Biochemist: A tryptophan on a strand is the most distinctive residue of this site. Which proteins are we looking at?

Structural biologist: The target is a bacterial STAS/SEC14 domain-containing protein, and the binder is a 64-residue minibinder. Every structure and effect here is computed, not measured.

Biochemist: The target reads: MITHKLSFGEITLLQEDIAEVIVNDRVEFNLEMVAEYHEFLINKMKCLFSLLINKLNSYTYTFEAQQHLATLTDINAMAVVSYSNITELTTKSLIQVPREINWKIKIFNEREVALQWLQDQQQLRLME

The starting binder reads: MSEEYDRIFAEAEETFLDSEKEDSVDLFLKALSLVGQAIDIAAEYGSEVGIQAAIELFFRFNSF

Predicted starting complex, target first:
């Protein structure tokens, strides 16, 4: 298990095809950070990979960054771990917005349940 | 934009971040009200840029 520090937070390689992402508190995630984030994932992860987005901290994205985030076709599934009702509400609202690219994404309130779901998603993909 | 707009905009963002940390509906609703105030100020000044920025701030409250 290897943890890498980036400008916006930390990414931990939980396994070759699953990464945990923790963004630092009060970060305004911008396009440069999106590029750094996506470049890291492409270079370090076995394709296709899944993401455990662990919202331990509160942060926002610039509007432009929000439009570009998670547009990598290398991403299989995303699990968001939420620790507050406000965070859950805002994340659910974002997920419900109609998009041309359908995200395989689910919200959890327990990290270990989220991780198990991602492991199941990776197993299903390998059966294809 | 005015000093009042800038202050209200910054307060809205800070209040939203606090609402997540404190798990507070009251703070979240306050943040939304502050966005509305920023829109009102920008509209009074005829600033399309200011209106657009405040609307974008609202959408930034929805992130993962």
């Amino acid at each position: 298990m290897i943890t890498h520090k980036l400008s916006f937070g930390e990414i931990t390689l939980l396994q070759e095809d699953i990464a945990e992402v923790i963004v630092n508190d009060r970060v305004e995630f911008n396009l440069e950070m999106v590029a750094e984030y996506h470049e890291f994932l492409i270079n370090k992860m076995k394709c296709l990979f899944s993401l455990l987005i662990n919202k331990l901290n509160s942060y926002t994205y610039t509007f432009e960054a929000q439009q570009h985030l998670a547009t990598l076709t290398d991403i299989n599934a995303m699990a968001v771990v939420s620790y507050s009702n406000i965070t859950e509400l805002t994340t659910k609202s974002l997920i419900q917005v109609p998009r041309e690219i359908n995200w395989k994404i689910k919200i959890f309130n327990e990290r270990e349940v989220a991780l198990q779901w991602l492991q199941d998603q990776q197993q299903l993909r390998l059966m294809e | 934009m005015s000093e009042e707009y800038d202050r209200i905009f910054a307060e809205a963002e800070e209040t939203f971040l606090d609402s997540e940390k404190e798990d507070s509906v009251d703070l979240f609703l306050k943040a939304l009200s502050l966005v509305g105030q920023a829109i009102d100020i920008a509209a009074e000044y005829g600033s399309e840029v200011g209106i657009q920025a405040a609307i974008e701030l609202f959408f930034r409250f929805n992130s993962f």

Mutated positions are the binder's, and their partners the target's. Take E to L at position 14 with D to N at 23, neither with known contacts, since the start has no reliable pose. Is weaker binding predicted?

Structural biologist: Yes, weaker binding is predicted. The pose remains uncertain, so contacts cannot explain it. The start remains our template, the best design so far.

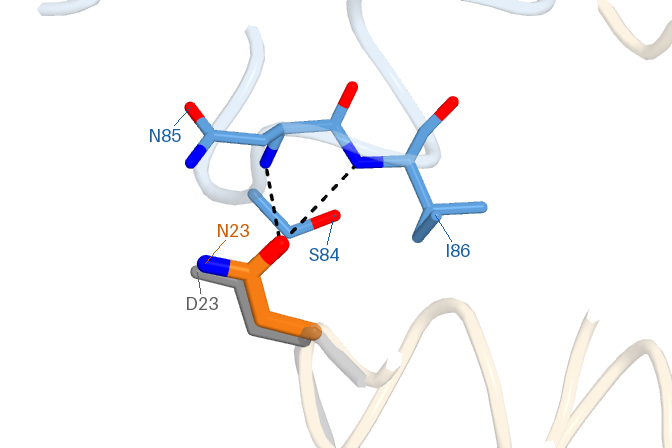
D to N at 23 near target S84, N85 and I86, with the old side chain gray, the new orange and target residues blue, as in all close-ups. These views use one predicted model apiece and draw its polar contacts as dashes; the discussion ignores those that don't recur across predictions.

Biochemist: What is the impact of R to Y at position 60, also without known partners?

Structural biologist: Predicted binding strength decreases, again with no dependable pose to interpret.

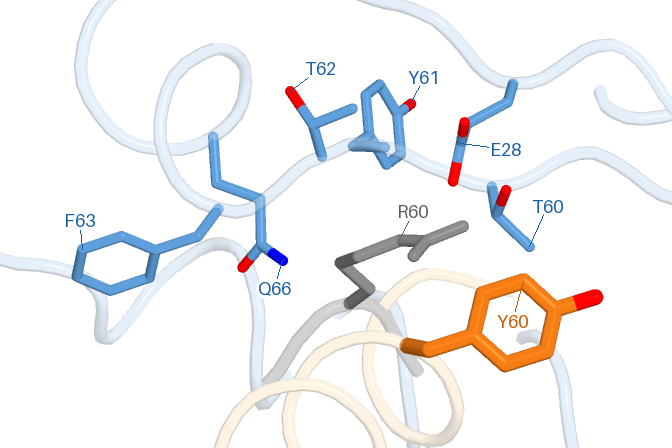
R to Y at 60 near target E28, T60 and F63.

Biochemist: Does E to R at position 13, likewise unplaced, gain or lose predicted affinity?

Structural biologist: It gains a great deal of predicted affinity and becomes the template. A pose emerges, with R13 hydrogen bonding to target T60 and the backbone of R26 and V27, and lying against E28. Arginine can donate bonds to backbone carbonyls as glutamate cannot, which probably anchors the first helix.

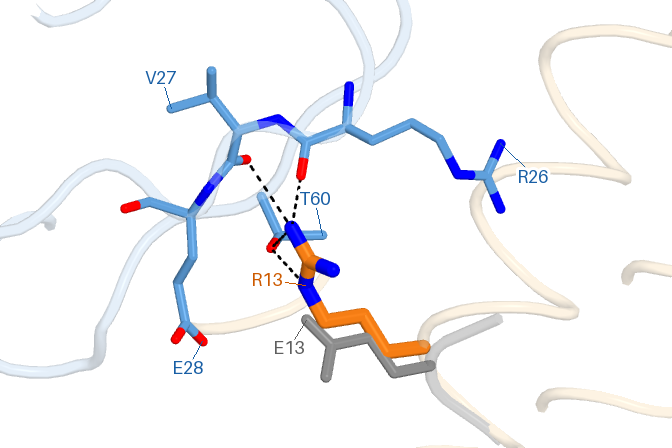
E to R at 13 with target R26, V27, E28 and T60.

Biochemist: Now that arginine changes, R to F at position 13, with F to Y at 58, which rests on target S93 and V97. Is binding expected to weaken?

Structural biologist: Yes, much weaker binding is expected, and the pose is lost. Removing arginine's hydrogen bonds is a plausible cause, though neither mutation is isolated.

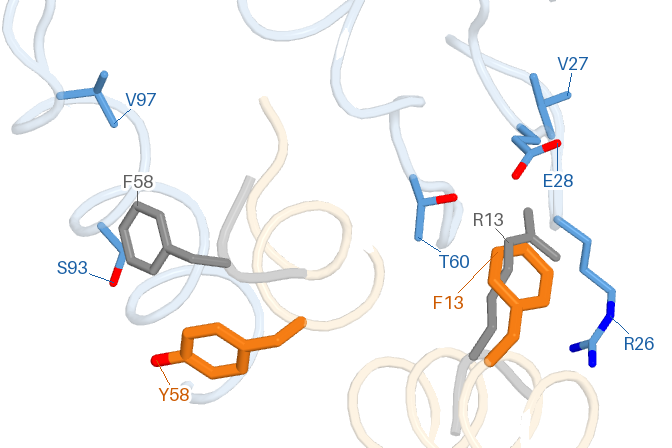
R to F at 13 and F to Y at 58 with target R26, T60, S93 and V97.

Biochemist: E20 hydrogen bonds to target S58 and T87 and touches I86. What does E to A at position 20 do?

Structural biologist: Predicted binding strength falls sharply. Only its backbone bond to target S84 survives, and binder F16 and F58 lose packing. The carboxylate apparently holds the helix against those hydroxyls.

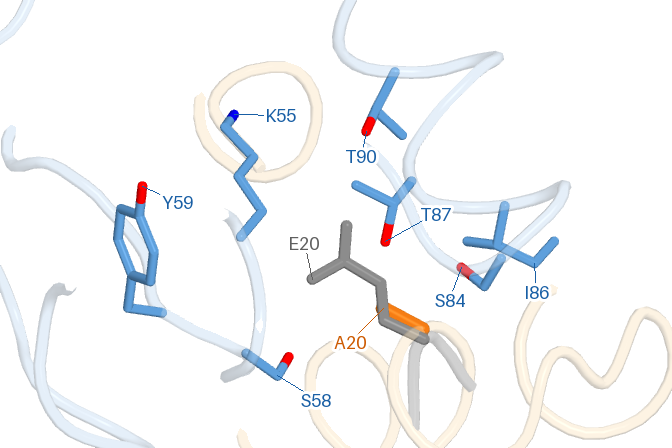
E to A at 20 with target S58, S84 and T87.

Biochemist: Y5 has no steady partner, while R60 forms a salt bridge with target E28 and touches F63. Is Y to F at position 5 with R to Y at 60 a gain or a loss?

Structural biologist: A predicted loss. F5 stays unengaged. Y60 hydrogen bonds to target E28 and lies along T60, Y61 and T62, but binder F58, F59 and N62 each lose a contact, suggesting a shifted third helix.

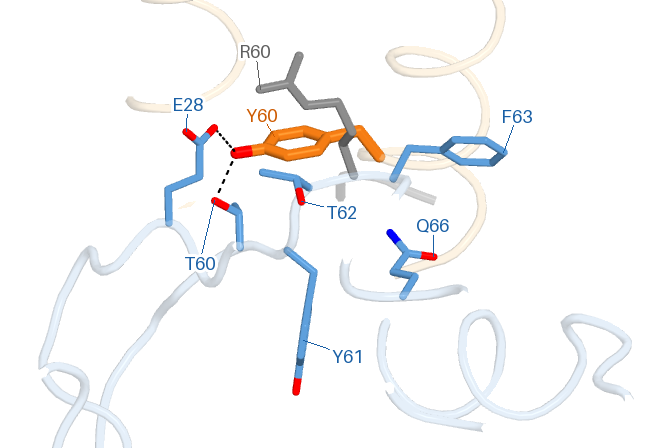
R to Y at 60 with target E28, T60, Y61 and T62.

Biochemist: Loop residue D23 hydrogen bonds to target N85 and the backbone of N85 and I86. Is the variant with D to K at position 23 predicted to bind less well?

Structural biologist: Yes, it is predicted to bind far less well. Lysine reaches the backbone of target Y83 and touches S84, but the original bonds disappear. Aspartate probably caps the helix starting there, accepting bonds from backbone amides, which lysine's side chain cannot do.

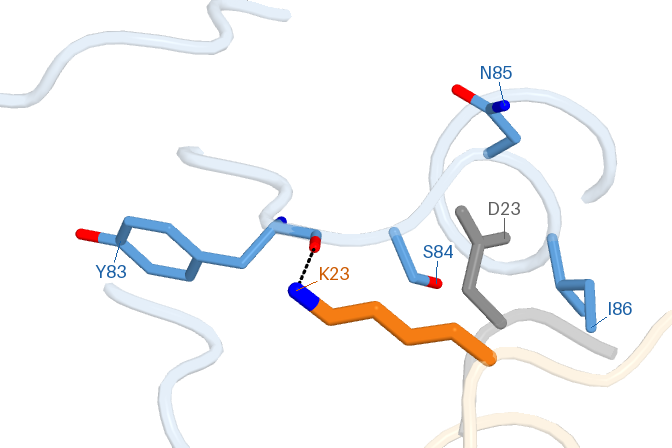
D to K at 23 with target Y83, S84, N85 and I86.

Biochemist: Consider L to V at position 17, D to N at 23 and S to R at 63. Besides those aspartate bonds, L17 sits against target R26, S58 and Y59, and S63 touches Y61 and bonds through its backbone to K55 and T91. The impact?

Structural biologist: Predicted binding strength drops steeply, leaving no trustworthy pose. Shorter reach, lost charge or added bulk could each be responsible.

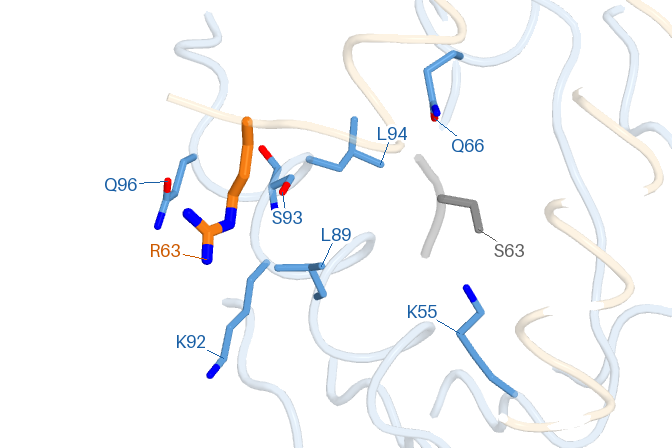
S to R at 63, laid onto the template's pose, near target K55, S93 and L94.

Biochemist: Does Y to F at position 5 alone, away from the interface, gain or lose?

Structural biologist: Neither; predicted affinity is conserved, and the template stays. F5 finds no partner, so the earlier paired loss probably comes from position 60.

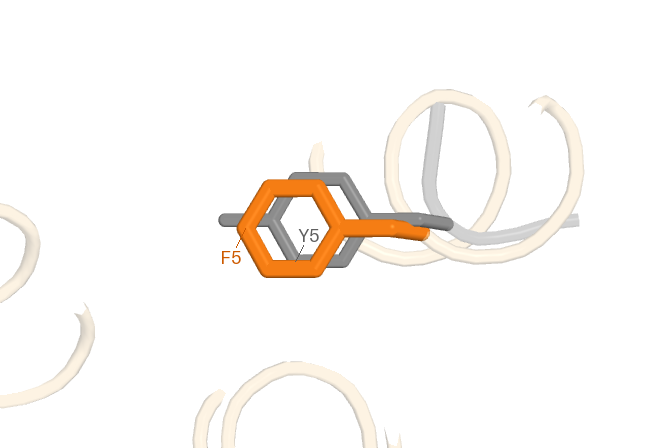
Y to F at 5, with no target residue close enough to draw.

Biochemist: F64 nestles among target I53, M78, V80, L94, I105 and that tryptophan, W103. Is F to H at position 64 expected to weaken binding?

Structural biologist: Yes, weaker binding is expected. Histidine keeps L94, W103 and I105 but loses the other three. A smaller, polar ring seems a poorer fit for this hydrophobic pocket.

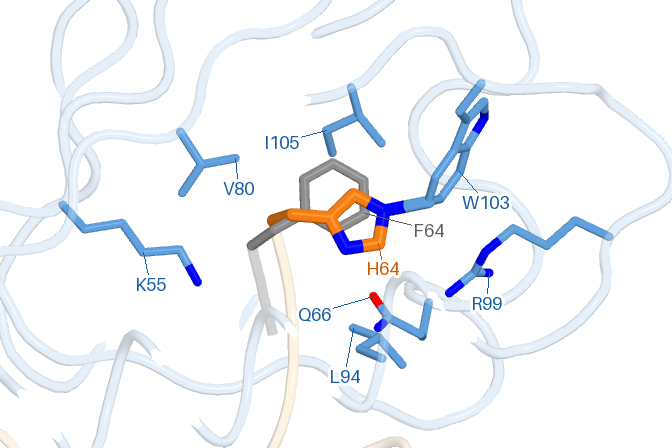
F to H at 64 with target V80, L94, W103 and I105.

Biochemist: What follows from F to Y at position 28, which leans on target I86 and L89, with V to I at 35, which has no steady partner?

Structural biologist: Predicted binding strength increases, and both mutations enter the template. Y28 keeps the same partners and I35 gains none, so the contacts leave this unexplained.

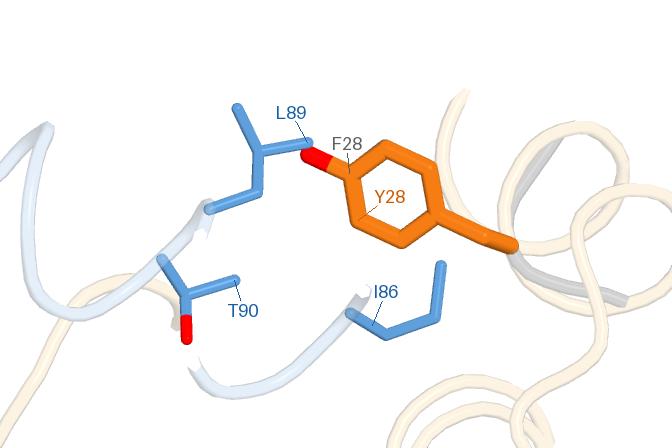
F to Y at 28 with target I86, L89 and T90.

Biochemist: Next come T to I at position 15 and A to V at 53, both off the interface, with R to Y at 60, which bridges to target E28. Gain or loss?

Structural biologist: A predicted gain, and all three are carried forward. Y60 hydrogen bonds to target E28 and T60 and lies along Y61 and T62, this time without losses elsewhere. I15 and V53 make no steady target contact. Given its earlier setbacks, the tyrosine's value seems to depend on the surrounding sequence.

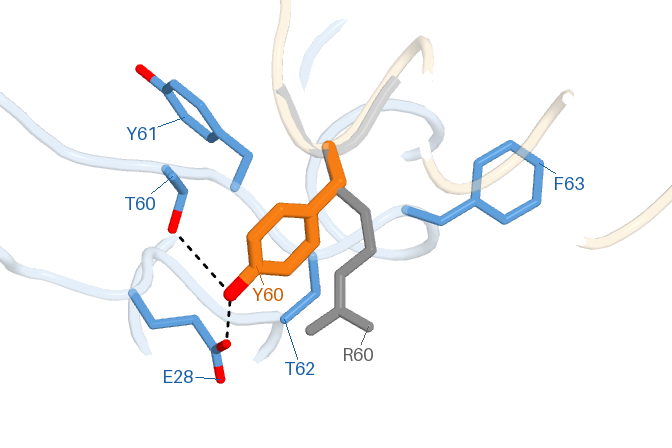
R to Y at 60 with target E28, T60, Y61 and T62.

Biochemist: L to A at position 17 trims the leucine against target R26, S58 and Y59. Is that variant expected to bind less well?

Structural biologist: Yes, far weaker binding is expected, with no reliable pose. Alanine is probably too short to fill that space, as valine may be.

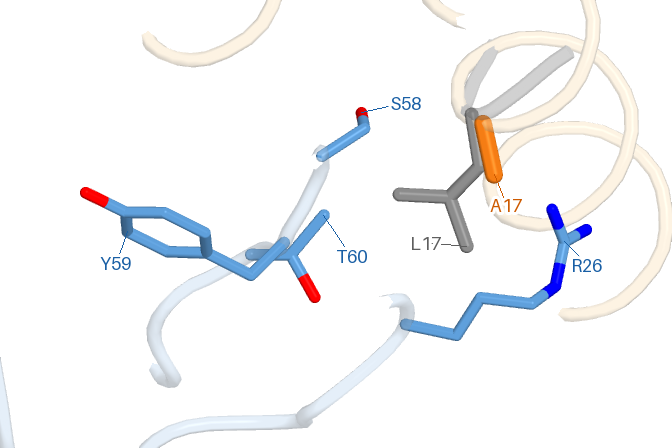
L to A at 17, laid onto the template's pose, near target R26, S58 and Y59.

Biochemist: E56 lies against target F63. How does E to L at position 56 affect predicted binding?

Structural biologist: Predicted strength decreases. Leucine touches the same ring, so the contacts offer no explanation.

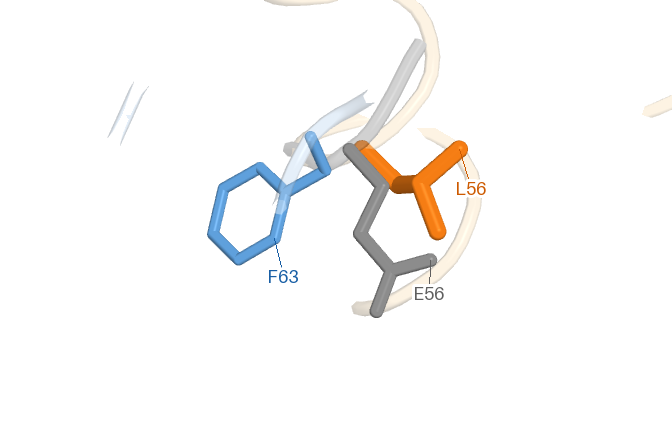
E to L at 56 with target F63.

Biochemist: E20 now hydrogen bonds to target T90 as well as S58 and T87. Does E to F at position 20 gain or lose?

Structural biologist: It loses much predicted affinity. The ring touches all three without hydrogen bonding, and binder F64 loses target M78 and V80. As with alanine, the missing carboxylate is the likely cause.

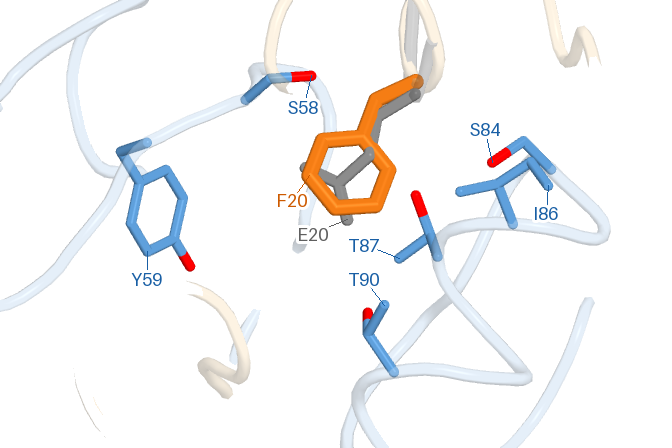
E to F at 20 with target S58, T87 and T90.

Biochemist: Neither I8 nor E22 steadily touches the target. Is I to T at position 8 with E to N at 22 predicted to weaken binding?

Structural biologist: No, comparable binding is predicted. Both stay unengaged, and the template is unchanged.

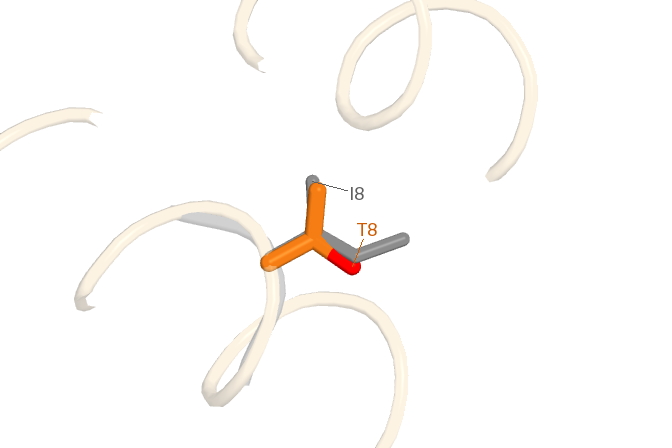
I to T at 8, with no target residue close enough to draw.

Biochemist: Take E to K at position 14, L to F at 17 and F to L at 59. E14 pairs with target R26, L17 sits beside it, and F59 touches target F63, Q66, L94 and V97. The effect?

Structural biologist: Predicted binding strength decreases greatly. K14 only grazes R26, L59 loses L94 and V97, and F17 adds target T60 while binder R13 loses its bonds to V27 and T60. Charge repulsion, thinner packing or crowding could each contribute.

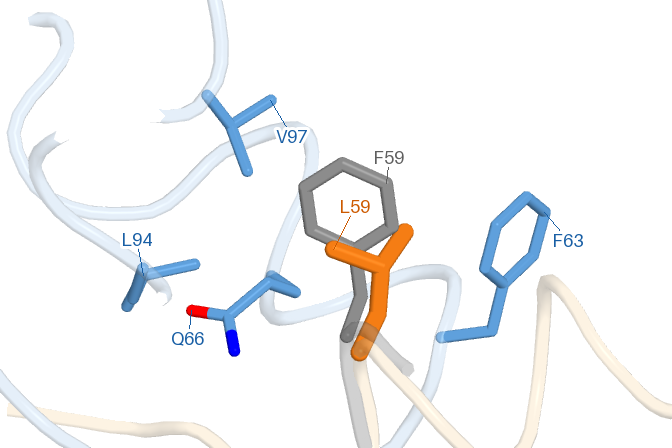
F to L at 59 with target F63, Q66, L94 and V97.

Biochemist: What about E to M at position 14, again the partner of target R26, with S to G at 63, which touches target Y61? Gain or loss?

Structural biologist: It gains predicted affinity and becomes the template. M14 only brushes R26, so that salt bridge appears dispensable. G63 keeps the backbone bonds to target K55 and T91 and adds one to T90, while binder Y60 and F64 gain backbone bonds to target Y61. Glycine may let the tail settle closer, though neither mutation is isolated.

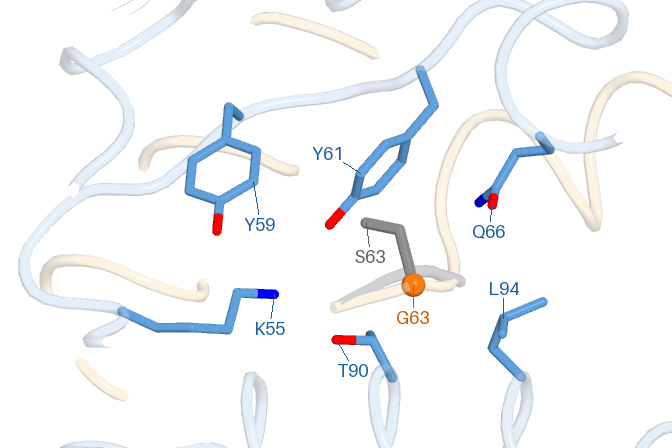
S to G at 63 with target K55, Y61 and T90.

Biochemist: R13 bonds to target R26, V27 and T60, and F61 also touches T60. With R to H at position 13 and F to Y at 61, is the variant expected to bind less well?

Structural biologist: Yes, much weaker binding is expected. Both rings touch target T60, but the hydrogen bonds from position 13 vanish. Histidine probably lacks arginine's reach, though Y61 may contribute.

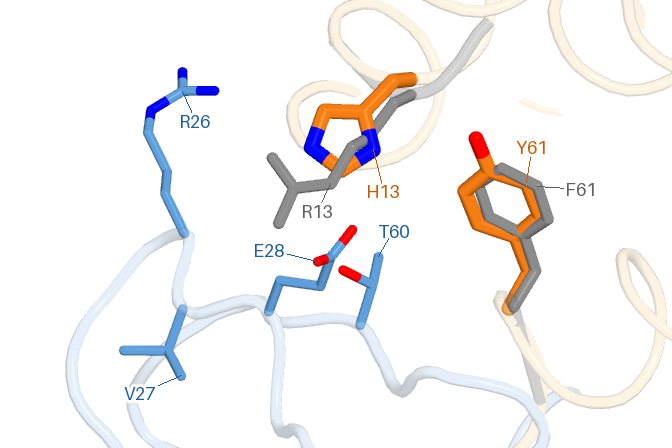
R to H at 13 and F to Y at 61 with target R26, V27, E28 and T60.

Biochemist: Which design is best overall?

Structural biologist: The template carrying R13, M14, I15, Y28, I35, V53, Y60 and G63, with a confident pose and far better predicted binding than the start: MSEEYDRIFAEARMIFLDSEKEDSVDLYLKALSLIGQAIDIAAEYGSEVGIQVAIELFFYFNGF

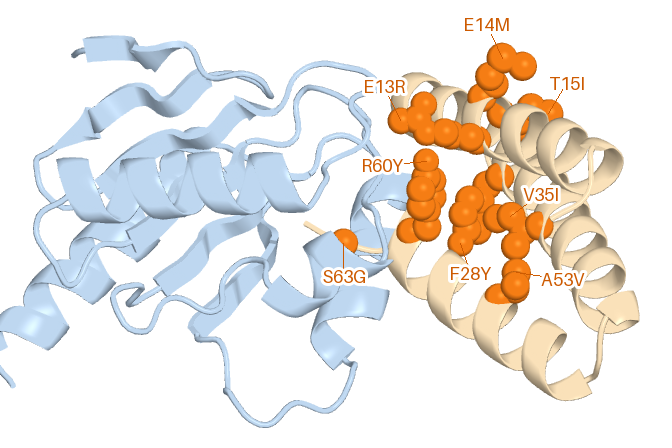
The final complex, with the target pale blue, the binder pale orange and side chains that differ from the start as orange spheres.

Biochemist: So what does this target want?

Structural biologist: The predictions favor three polar anchors on the binder: arginine at 13 for the target backbone at R26 and V27, glutamate at 20 for the hydroxyls of S58, T87 and T90, and aspartate at 23 for N85 and I86. They favor leucine at 17 against target Y59, and phenylalanine at 64 in the W103 pocket. Phenylalanines at 58 and 59, tyrosines at 28 and 60 and glycine at 63 also belong to the best interface, although their evidence comes from combined mutations and Y60 depends on context.

They argue against replacing those anchors with rings, small side chains or opposite charges, shrinking position 17, putting leucine at 56, or placing a polar ring in the pocket.